The binder covers a surface of the RelE/StbE family addiction module toxin that is built from β-strands and bordered by helices and loops. The strands expose aromatic and aliphatic side chains beside a group of acidic ones.

Target sequence: MAPTTYDIYYTVQAAEARDRLDDRQRNAFDKGMAMLARDPFLSVSRPISSTGDDRTIRLTQNILVEYTVSRGRLLIFIVEVFNDKDVLITEE

The starting design is an 86-residue minibinder: SRELRRQLRELKLAAKRTLLAMLRALIRASGESGSGEEALGGGRPFDYTNVLDHPNPRIARLARAIDTHIRESERAIRALQRKVDQ

Backbone model:
């Protein structure tokens, strides 16, 4: 019996934000993605939709990840990666 | 003015939130479709512009709605930015 893990996919926006992370942040991000792949419903993750399939998780002090889960296909889609140091829409 | 700059920031945030909700809807619709894995990019980062003319009309309509939202948001943001710059 193989352990259940989710495949992780990215939007272009999320992939670009991930690629802009520095080495320390990227290492923390990659560890967080490995944790999500094993369980996308971790207690530290917070639902943002009524089904609980759209969620956010804060991986470090500066990285917030928004994702959606397809339980039937065992997929996690990373919709956006927010780095508090990036000033795309939010000032300060 | 300070008020106009706050309005501009709020407009950008609202446009971003709507975009993210529409992207989630498109991704979910693509996953439910029989050809949805192809629409999801086959492991490459998902780009909604690749499915604007997708043969599944539900997927294509959602992608075109995203495209329309982006164009209208950019137009509204540019208009408010010009007022800020006056």
């Amino acid at each position: 019996m193989a352990p259940t893990t989710y495949d992780i996919y990215y939007t272009v926006q999320a992939a670009e934000a991930r690629d802009r992370l520095d080495d320390r942040q990227r290492n923390a991000f990659d560890k967080g993605m490995a944790m999500l792949a094993r369980d996308p419903f971790l207690s530290v993750s917070r639902p943002i939709s009524s089904t609980g399939d759209d969620r956010t998780i804060r991986l470090t002090q500066n990285i917030l990840v928004e994702y959606t889960v397809s339980r039937g296909r065992l997929l996690i889609f990373i919709v956006e990666v927010f780095n508090d140091k990036d000033v795309l829409i939010t000032e300060e | 003015s300070r008020e106009l700059r706050r309005q501009l920031r709020e407009l950008k945030l609202a446009a971003k939130r709507t975009l993210l909700a529409m992207l989630r809807a498109l991704i979910r619709a693509s996953g439910e479709s029989g050809s949805g894995e192809e629409a999801l990019g086959g492991g490459r980062p998902f780009d909604y512009t690749n499915v604007l003319d997708h043969p599944n009309p539900r997927i294509a309509r959602l992608a075109r709605a995203i495209d329309t939202h982006i164009r209208e948001s950019e137009r509204a943001i540019r208009a408010l930015q010009r007022k800020v710059d006056q």

Along the binder's first helix, K16, R24 and R28 form salt bridges with the target's acidic residues, while L20 and I27 rest against target E80 and F77, respectively. The second helix and the loop after it reach target Y10, V12, A15, R73 and F77. All structures and binding effects here are model predictions, and experiments might show otherwise. Each step makes one mutation in the best design so far and is compared with that design.

## Step 1: R28Y

Binder R28, in the first helix, forms salt bridges with target D53 and D54 and a hydrogen bond with T68. Tyrosine in its place reduces predicted binding. The variant cannot be placed reliably on the target, so its contacts are unknown, but the loss of a positive charge beside two aspartates is a likely cause. R28 stays.

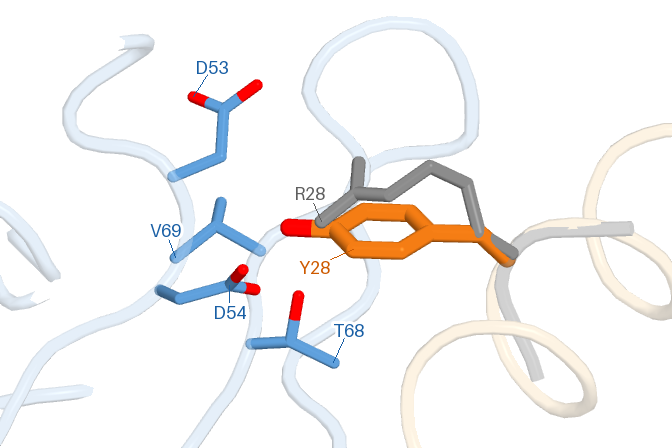
R28Y is overlaid on the earlier design's pose, with the old side chain in gray, the new one in orange and target D53, D54, T68 and V69 in blue. Each close-up shows one of several predicted models, with close polar atoms joined by dashes; the text follows the consensus of the predictions, so the two can differ.

## Step 2: P45Y

P45, in the binder's loop, lies against target V12 and A15. With tyrosine here, the modelled interaction gets stronger, and P45Y is carried forward.

The tyrosine keeps the A15 contact, and neighboring binder R44 now meets target Y9 and forms a backbone hydrogen bond with target Y10. Binder R28 loses its salt bridge to target D53, and binder F46 its backbone bond to target V12. Replacing the rigid proline may let the loop settle better along the target strand.

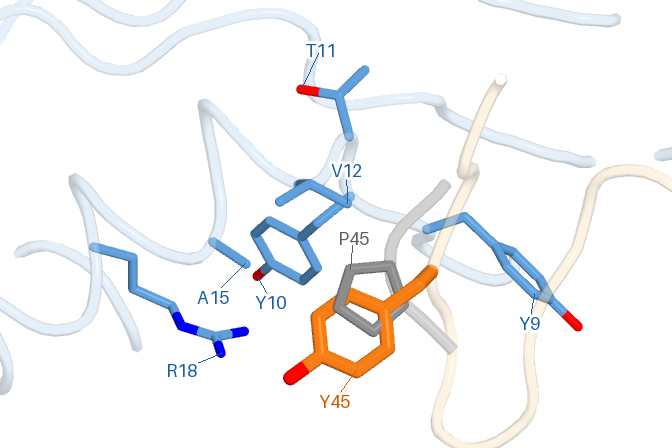
P45Y is shown with target Y9, Y10, V12, A15 and R18.

## Step 3: F46D

Binder F46 pairs its backbone with target Y10 and sets its ring against target F77. Mutation to aspartate greatly reduces predicted binding, and no reliable pose emerges. A short, negatively charged side chain is probably a poor partner for F77 and costly to shield from water there. F46 is retained.

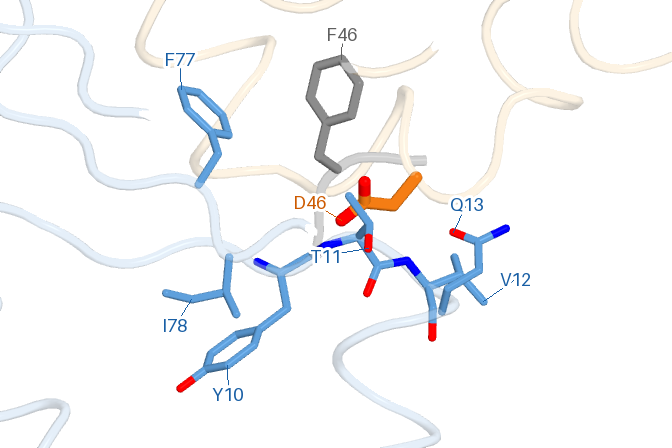
F46D is overlaid on the earlier design's pose, near target Y10, T11, V12 and F77.

## Step 4: L20A

L20, in the binder's first helix, contacts target V79, E80 and F82. When it is shortened to alanine, the modelled interaction gets much stronger, and L20A joins P45Y in the best design so far.

The alanine touches only E80, but binder R17 now reaches target F82, and binder K16 donates a hydrogen bond to the backbone of target V81. The smaller residue probably lets the helix seat more closely. This appears to outweigh the approach of K16 to the like charge of target R20 and the lost contact between binder L40 and target F77.

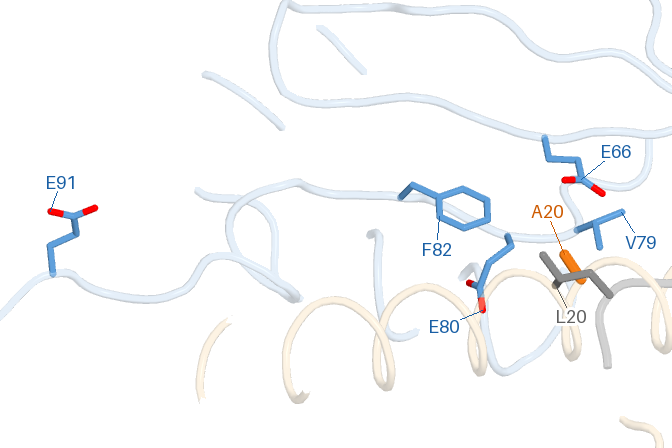
L20A is shown with target E66, V79, E80 and F82.

## Step 5: R17F

Binder R17 lies against target F82 from the first helix. Phenylalanine at this position leaves predicted binding about the same. The new ring also meets F82, and binder L8 picks up target I89. An aromatic pair seems to offer no more than the arginine contact does, so R17 stays.

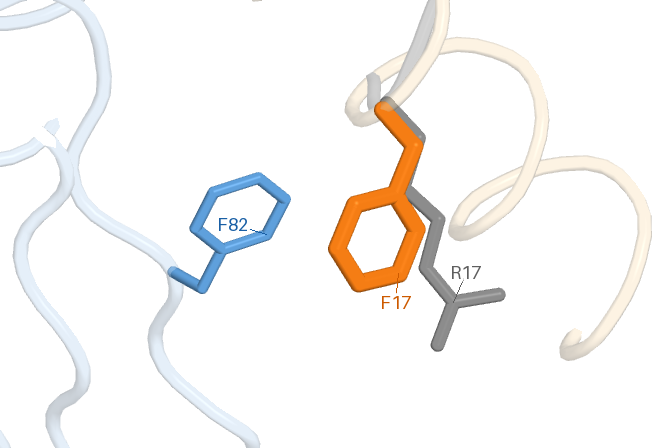
R17F is shown beside target F82.

## Step 6: R17Y

Tyrosine next replaces binder R17 opposite target F82. The modelled interaction holds steady, and the mutation is not kept. As with phenylalanine, the ring rests on F82 and binder L8 reaches target I89, which suggests that the added hydroxyl contributes little.

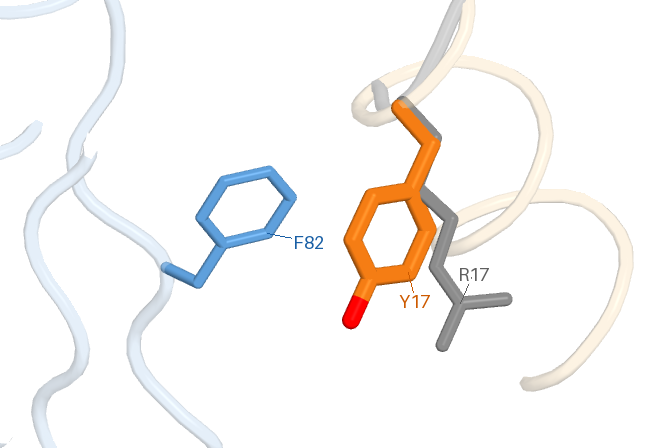
R17Y is shown beside target F82.

## Step 7: F46K

In the best design so far, binder F46 touches target T11 and F77 and forms backbone hydrogen bonds with Y10 and V12. With lysine, predicted binding is essentially unchanged, and F46 stays.

The lysine preserves both backbone bonds and lies along target Y9 and F77. Binder E37 gains a salt bridge to target R73 and binder Y48 meets target Q13, while binder L40 leaves target Y9. Unlike aspartate, lysine has a long hydrocarbon stem that can plausibly stand in for the ring.

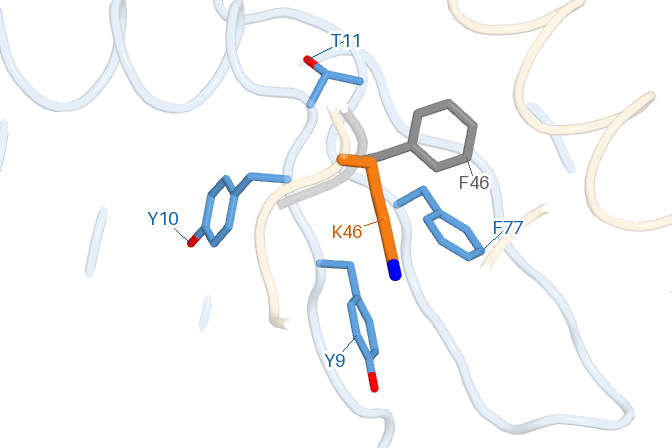
F46K is shown with target Y9, Y10, T11 and F77.

## Step 8: R9K

Binder R9, early in the first helix, only grazes target V87. Exchanging it for lysine has no clear effect on predicted binding. The lysine contacts target L88, but a swap that conserves charge at the rim of the interface probably alters little. It is not carried forward.

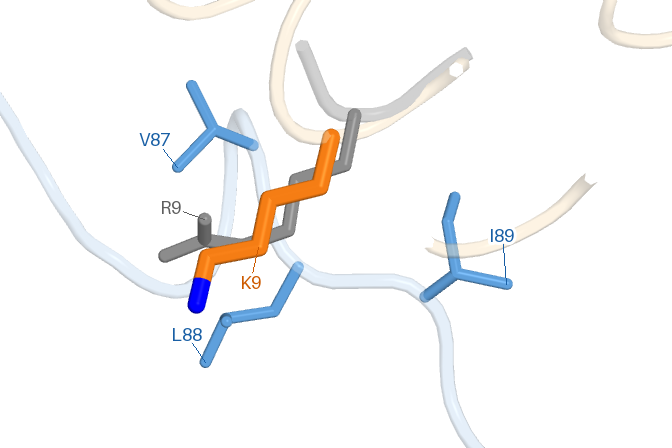
R9K is shown near target V87, L88 and I89.

## Step 9: F46R

Arginine replaces binder F46, whose ring sits on target T11 and F77. The modelled interaction is about as strong as before, so F46 remains.

The arginine lies against target Y9 and F77 with the backbone pairing intact. Binder E37 pairs with target R73 and binder R44 bonds to the backbone of target I8, while binder L40 and R44 both lose target Y9. Together with the lysine result, this suggests that the position needs nonpolar length but not necessarily a ring.

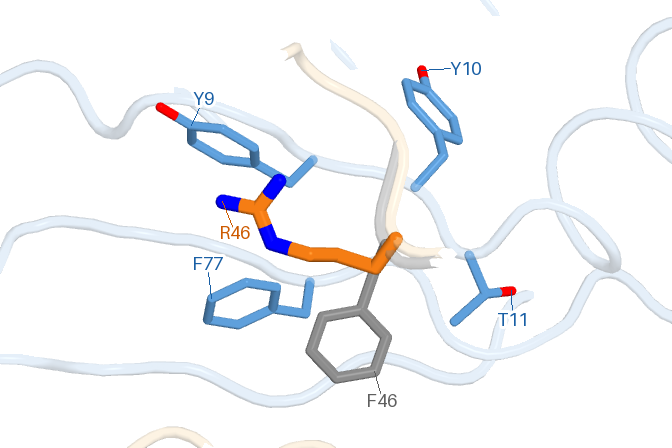
F46R is shown with target Y9, Y10, T11 and F77.

## Step 10: R24L

Binder R24, in the first helix, contacts target D54 and V79 and forms a salt bridge with E66. Predicted binding is unchanged with leucine, and R24 stays. The leucine touches target D54, T68 and V79. Binder A20 gains target F82 and binder L8 gains target I89, while binder L23 loses target V79. The new nonpolar contacts may offset the missing salt bridge.

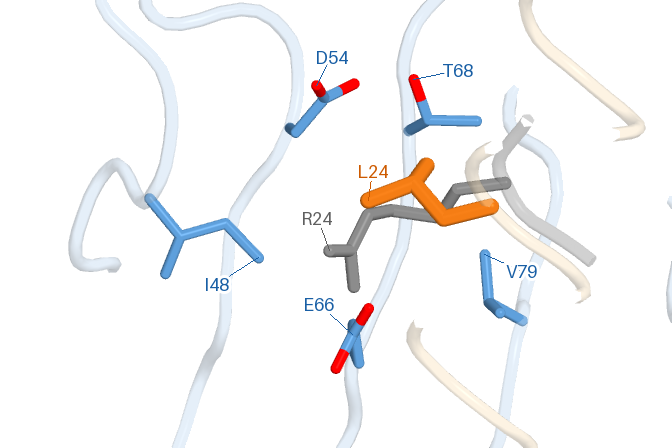
R24L is shown among target I48, D54, E66, T68 and V79.

## Step 11: L19Y

L19, in the binder's first helix, rests against target Q13. With tyrosine, the modelled interaction gets much weaker, and L19 is retained.

The tyrosine makes only glancing contact with target E80, and the losses spread across the interface. Binder K16 loses its bond to the target V81 backbone, binder L23 leaves target Q13, and binder Y45 leaves target Y10. The ring is probably too bulky for this site and shifts the binder.

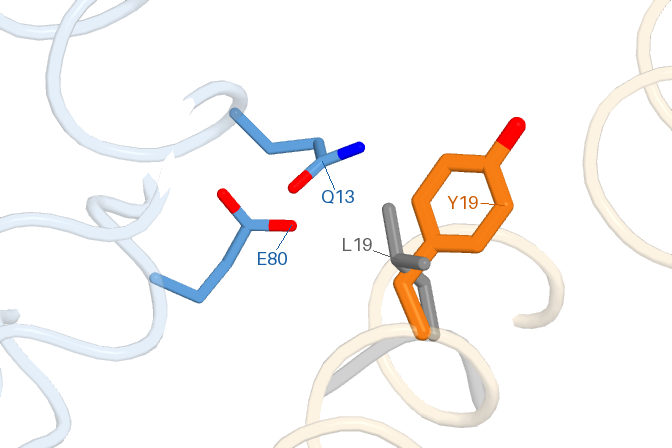
L19Y is shown with target Q13 and E80.

## Step 12: Y45H

Binder Y45 touches target Y10 and A15 and forms a hydrogen bond with R18. Histidine leaves predicted binding at about the same level and is not adopted. Only the A15 contact remains, so the tyrosine's other contacts appear dispensable. This fits the idea that the gain in step 2 comes largely from replacing proline.

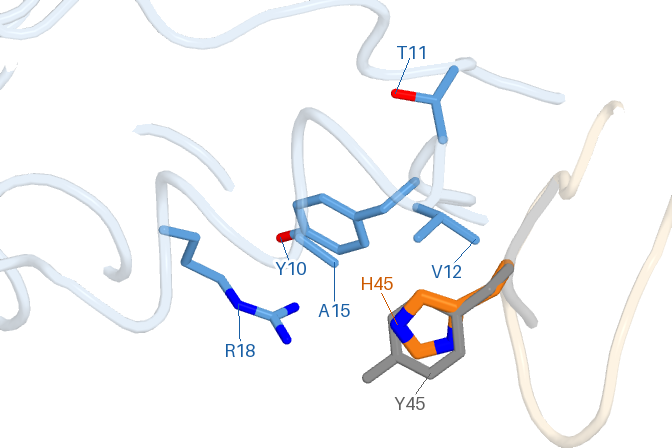
Y45H is shown with target Y10, V12, A15 and R18.

## Step 13: R9M

Methionine takes the place of binder R9, which brushes target V87. The modelled interaction shows no real change. The methionine meets target L88 and binder L8 meets target I89, but these peripheral contacts, like the lost charge, seem to matter little. R9 stays.

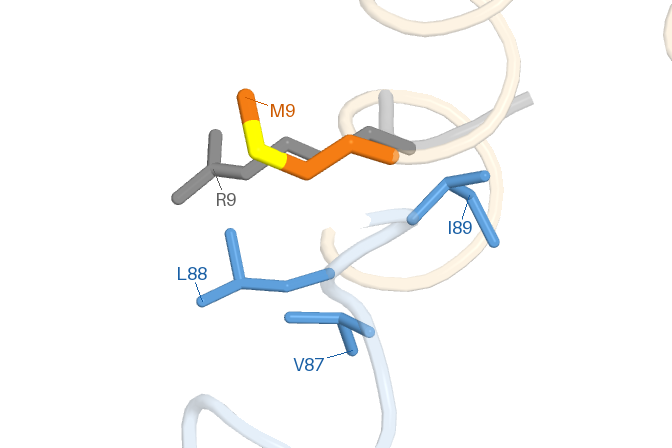
R9M is shown near target V87, L88 and I89.

## Step 14: Y48F

Y48, in the binder's loop, has marginal contact with target Q13. Removing its hydroxyl by mutation to phenylalanine leaves predicted binding unchanged. The ring sits more fully against Q13, and binder L8 contacts target I89. The hydroxyl appears neither to help nor to hinder, and Y48 is kept.

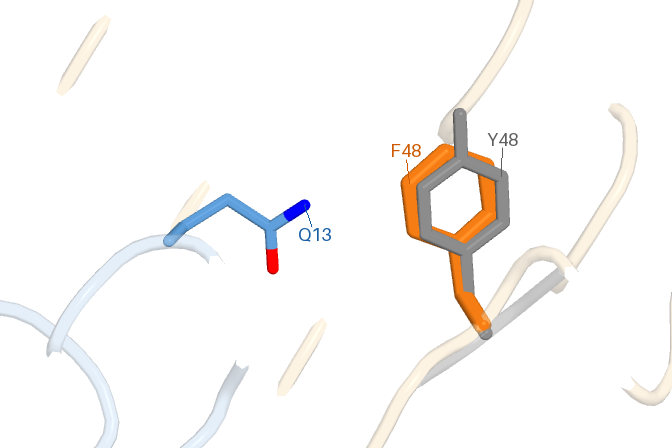
Y48F is shown beside target Q13.

## Step 15: R5I

Binder R5, near the start of the first helix, leans on target I89. With isoleucine, the modelled interaction stays level. The new side chain has no consistent contact with the target, which suggests that the original contact adds little. The mutation is not carried forward.

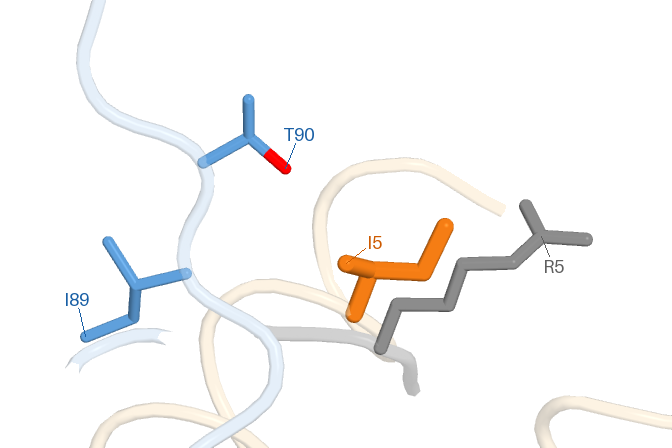
R5I is shown with target I89 and T90.

## Step 16: G31L

Binder G31, late in the first helix, is just within reach of target R73. Predicted binding is about the same with leucine, so G31 stays. The leucine contacts target R73 and F77, and its backbone forms a hydrogen bond with R73. Binder R5 and L8 also gain target E91 and I89, respectively. These added contacts do not explain the neutral result.

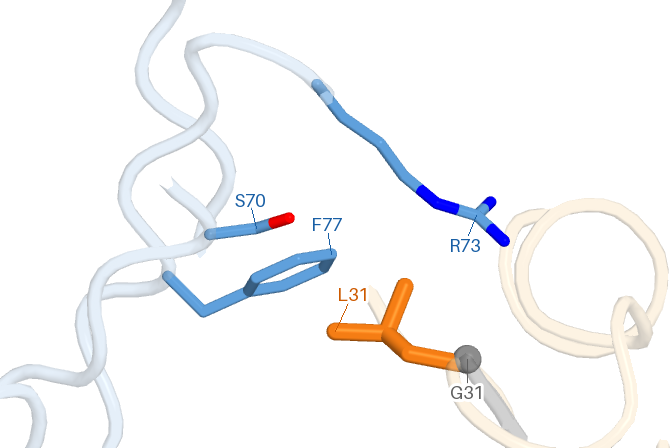
G31L is shown with target S70, R73 and F77.

## Step 17: G36L

G36, in the binder's second helix, makes no lasting contact with the target. Leucine here improves predicted binding, and G36L is carried forward with P45Y and L20A.

The new side chain lies against target R73 and F77. The backbone of binder G31 now bonds to R73, and binder L8 touches target I89. The leucine probably covers exposed nonpolar surface around F77, and it may also steady the helix, since it favors helical structure more than glycine does.

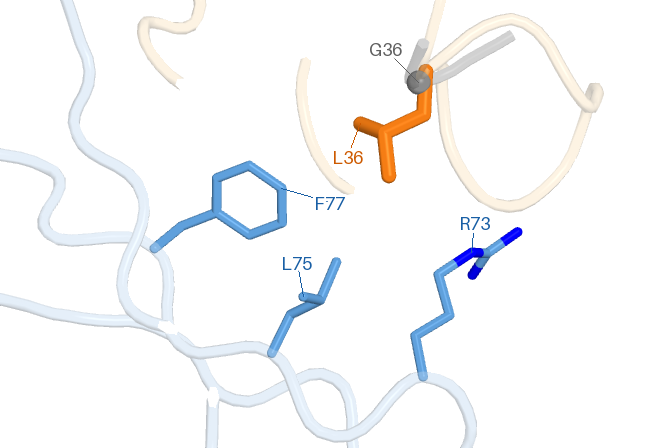
G36L is shown with target R73, L75 and F77.

## Step 18: R9Y

Binder R9 now skims target V87, L88 and I89. Mutation to tyrosine makes the modelled interaction neither stronger nor weaker, and R9 is retained. The ring only brushes V87. As with lysine and methionine, the position seems too peripheral for its side chain to matter much.

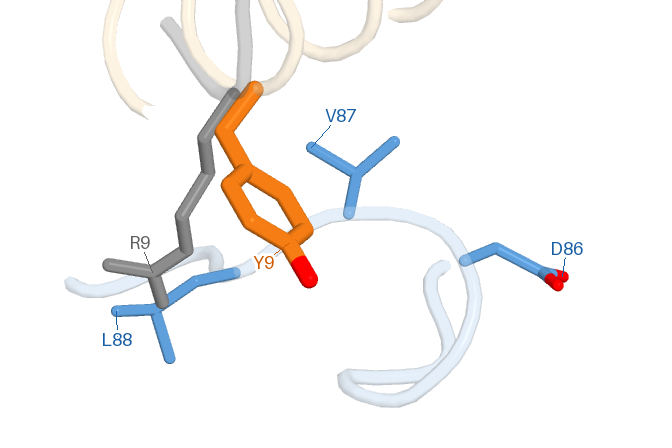
R9Y is shown near target D86, V87 and L88.

## Step 19: G31L

Leucine again replaces binder G31, whose backbone bonds to target R73 now that binder L36 is present. Predicted binding is unchanged, and G31 stays. The new leucine touches target S70 and R73, but the backbone bond is gone and L36 loses its own contact with R73. The two leucines may compete for the same surface.

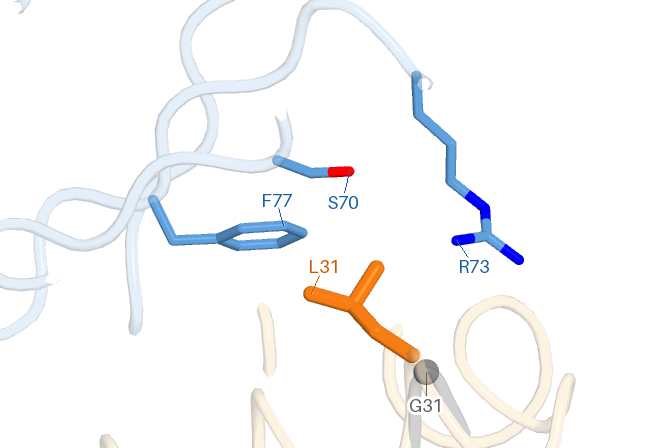
G31L is shown with target S70, R73 and F77.

## The best design and what the target favors

The best design overall carries L20A/P45Y/G36L, and its predicted binding is greatly improved over the start, with a confidently modelled interface.

Final sequence: SRELRRQLRELKLAAKRTLAAMLRALIRASGESGSLEEALGGGRYFDYTNVLDHPNPRIARLARAIDTHIRESERAIRALQRKVDQ

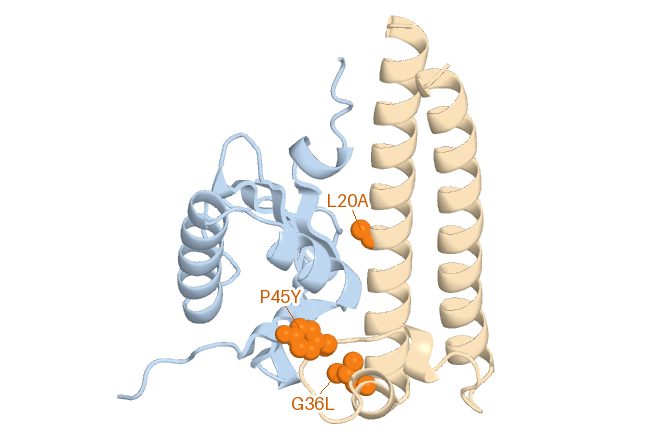
The whole final complex is shown with the target in pale blue, the binder in pale orange and the side chains that differ from the start as orange spheres.

The predictions favor a first helix that sits close to target V79, E80 and F82. This calls for a small residue such as alanine at binder position 20, with leucine preferred over the bulkier tyrosine at 19. Binder K16 can then bond to both target E80 and the V81 backbone. Arginine is favored over tyrosine at binder position 28, facing target D54, whereas position 24 accepts arginine or leucine.

The binder's loop attaches through backbone hydrogen bonds to target Y10 and V12. In that loop, the predictions favor tyrosine or histidine over proline at position 45. Position 46 suits a side chain long enough to cover target F77, with phenylalanine, lysine and arginine all serving. Leucine at binder position 36 adds further cover over target F77 and R73.

The mutations tried at binder positions 5, 9, 17, 31 and 48 leave predicted binding about the same, even when they add contacts. The predictions argue most strongly against a short acidic residue at binder position 46 and extra bulk at positions 19 and 20.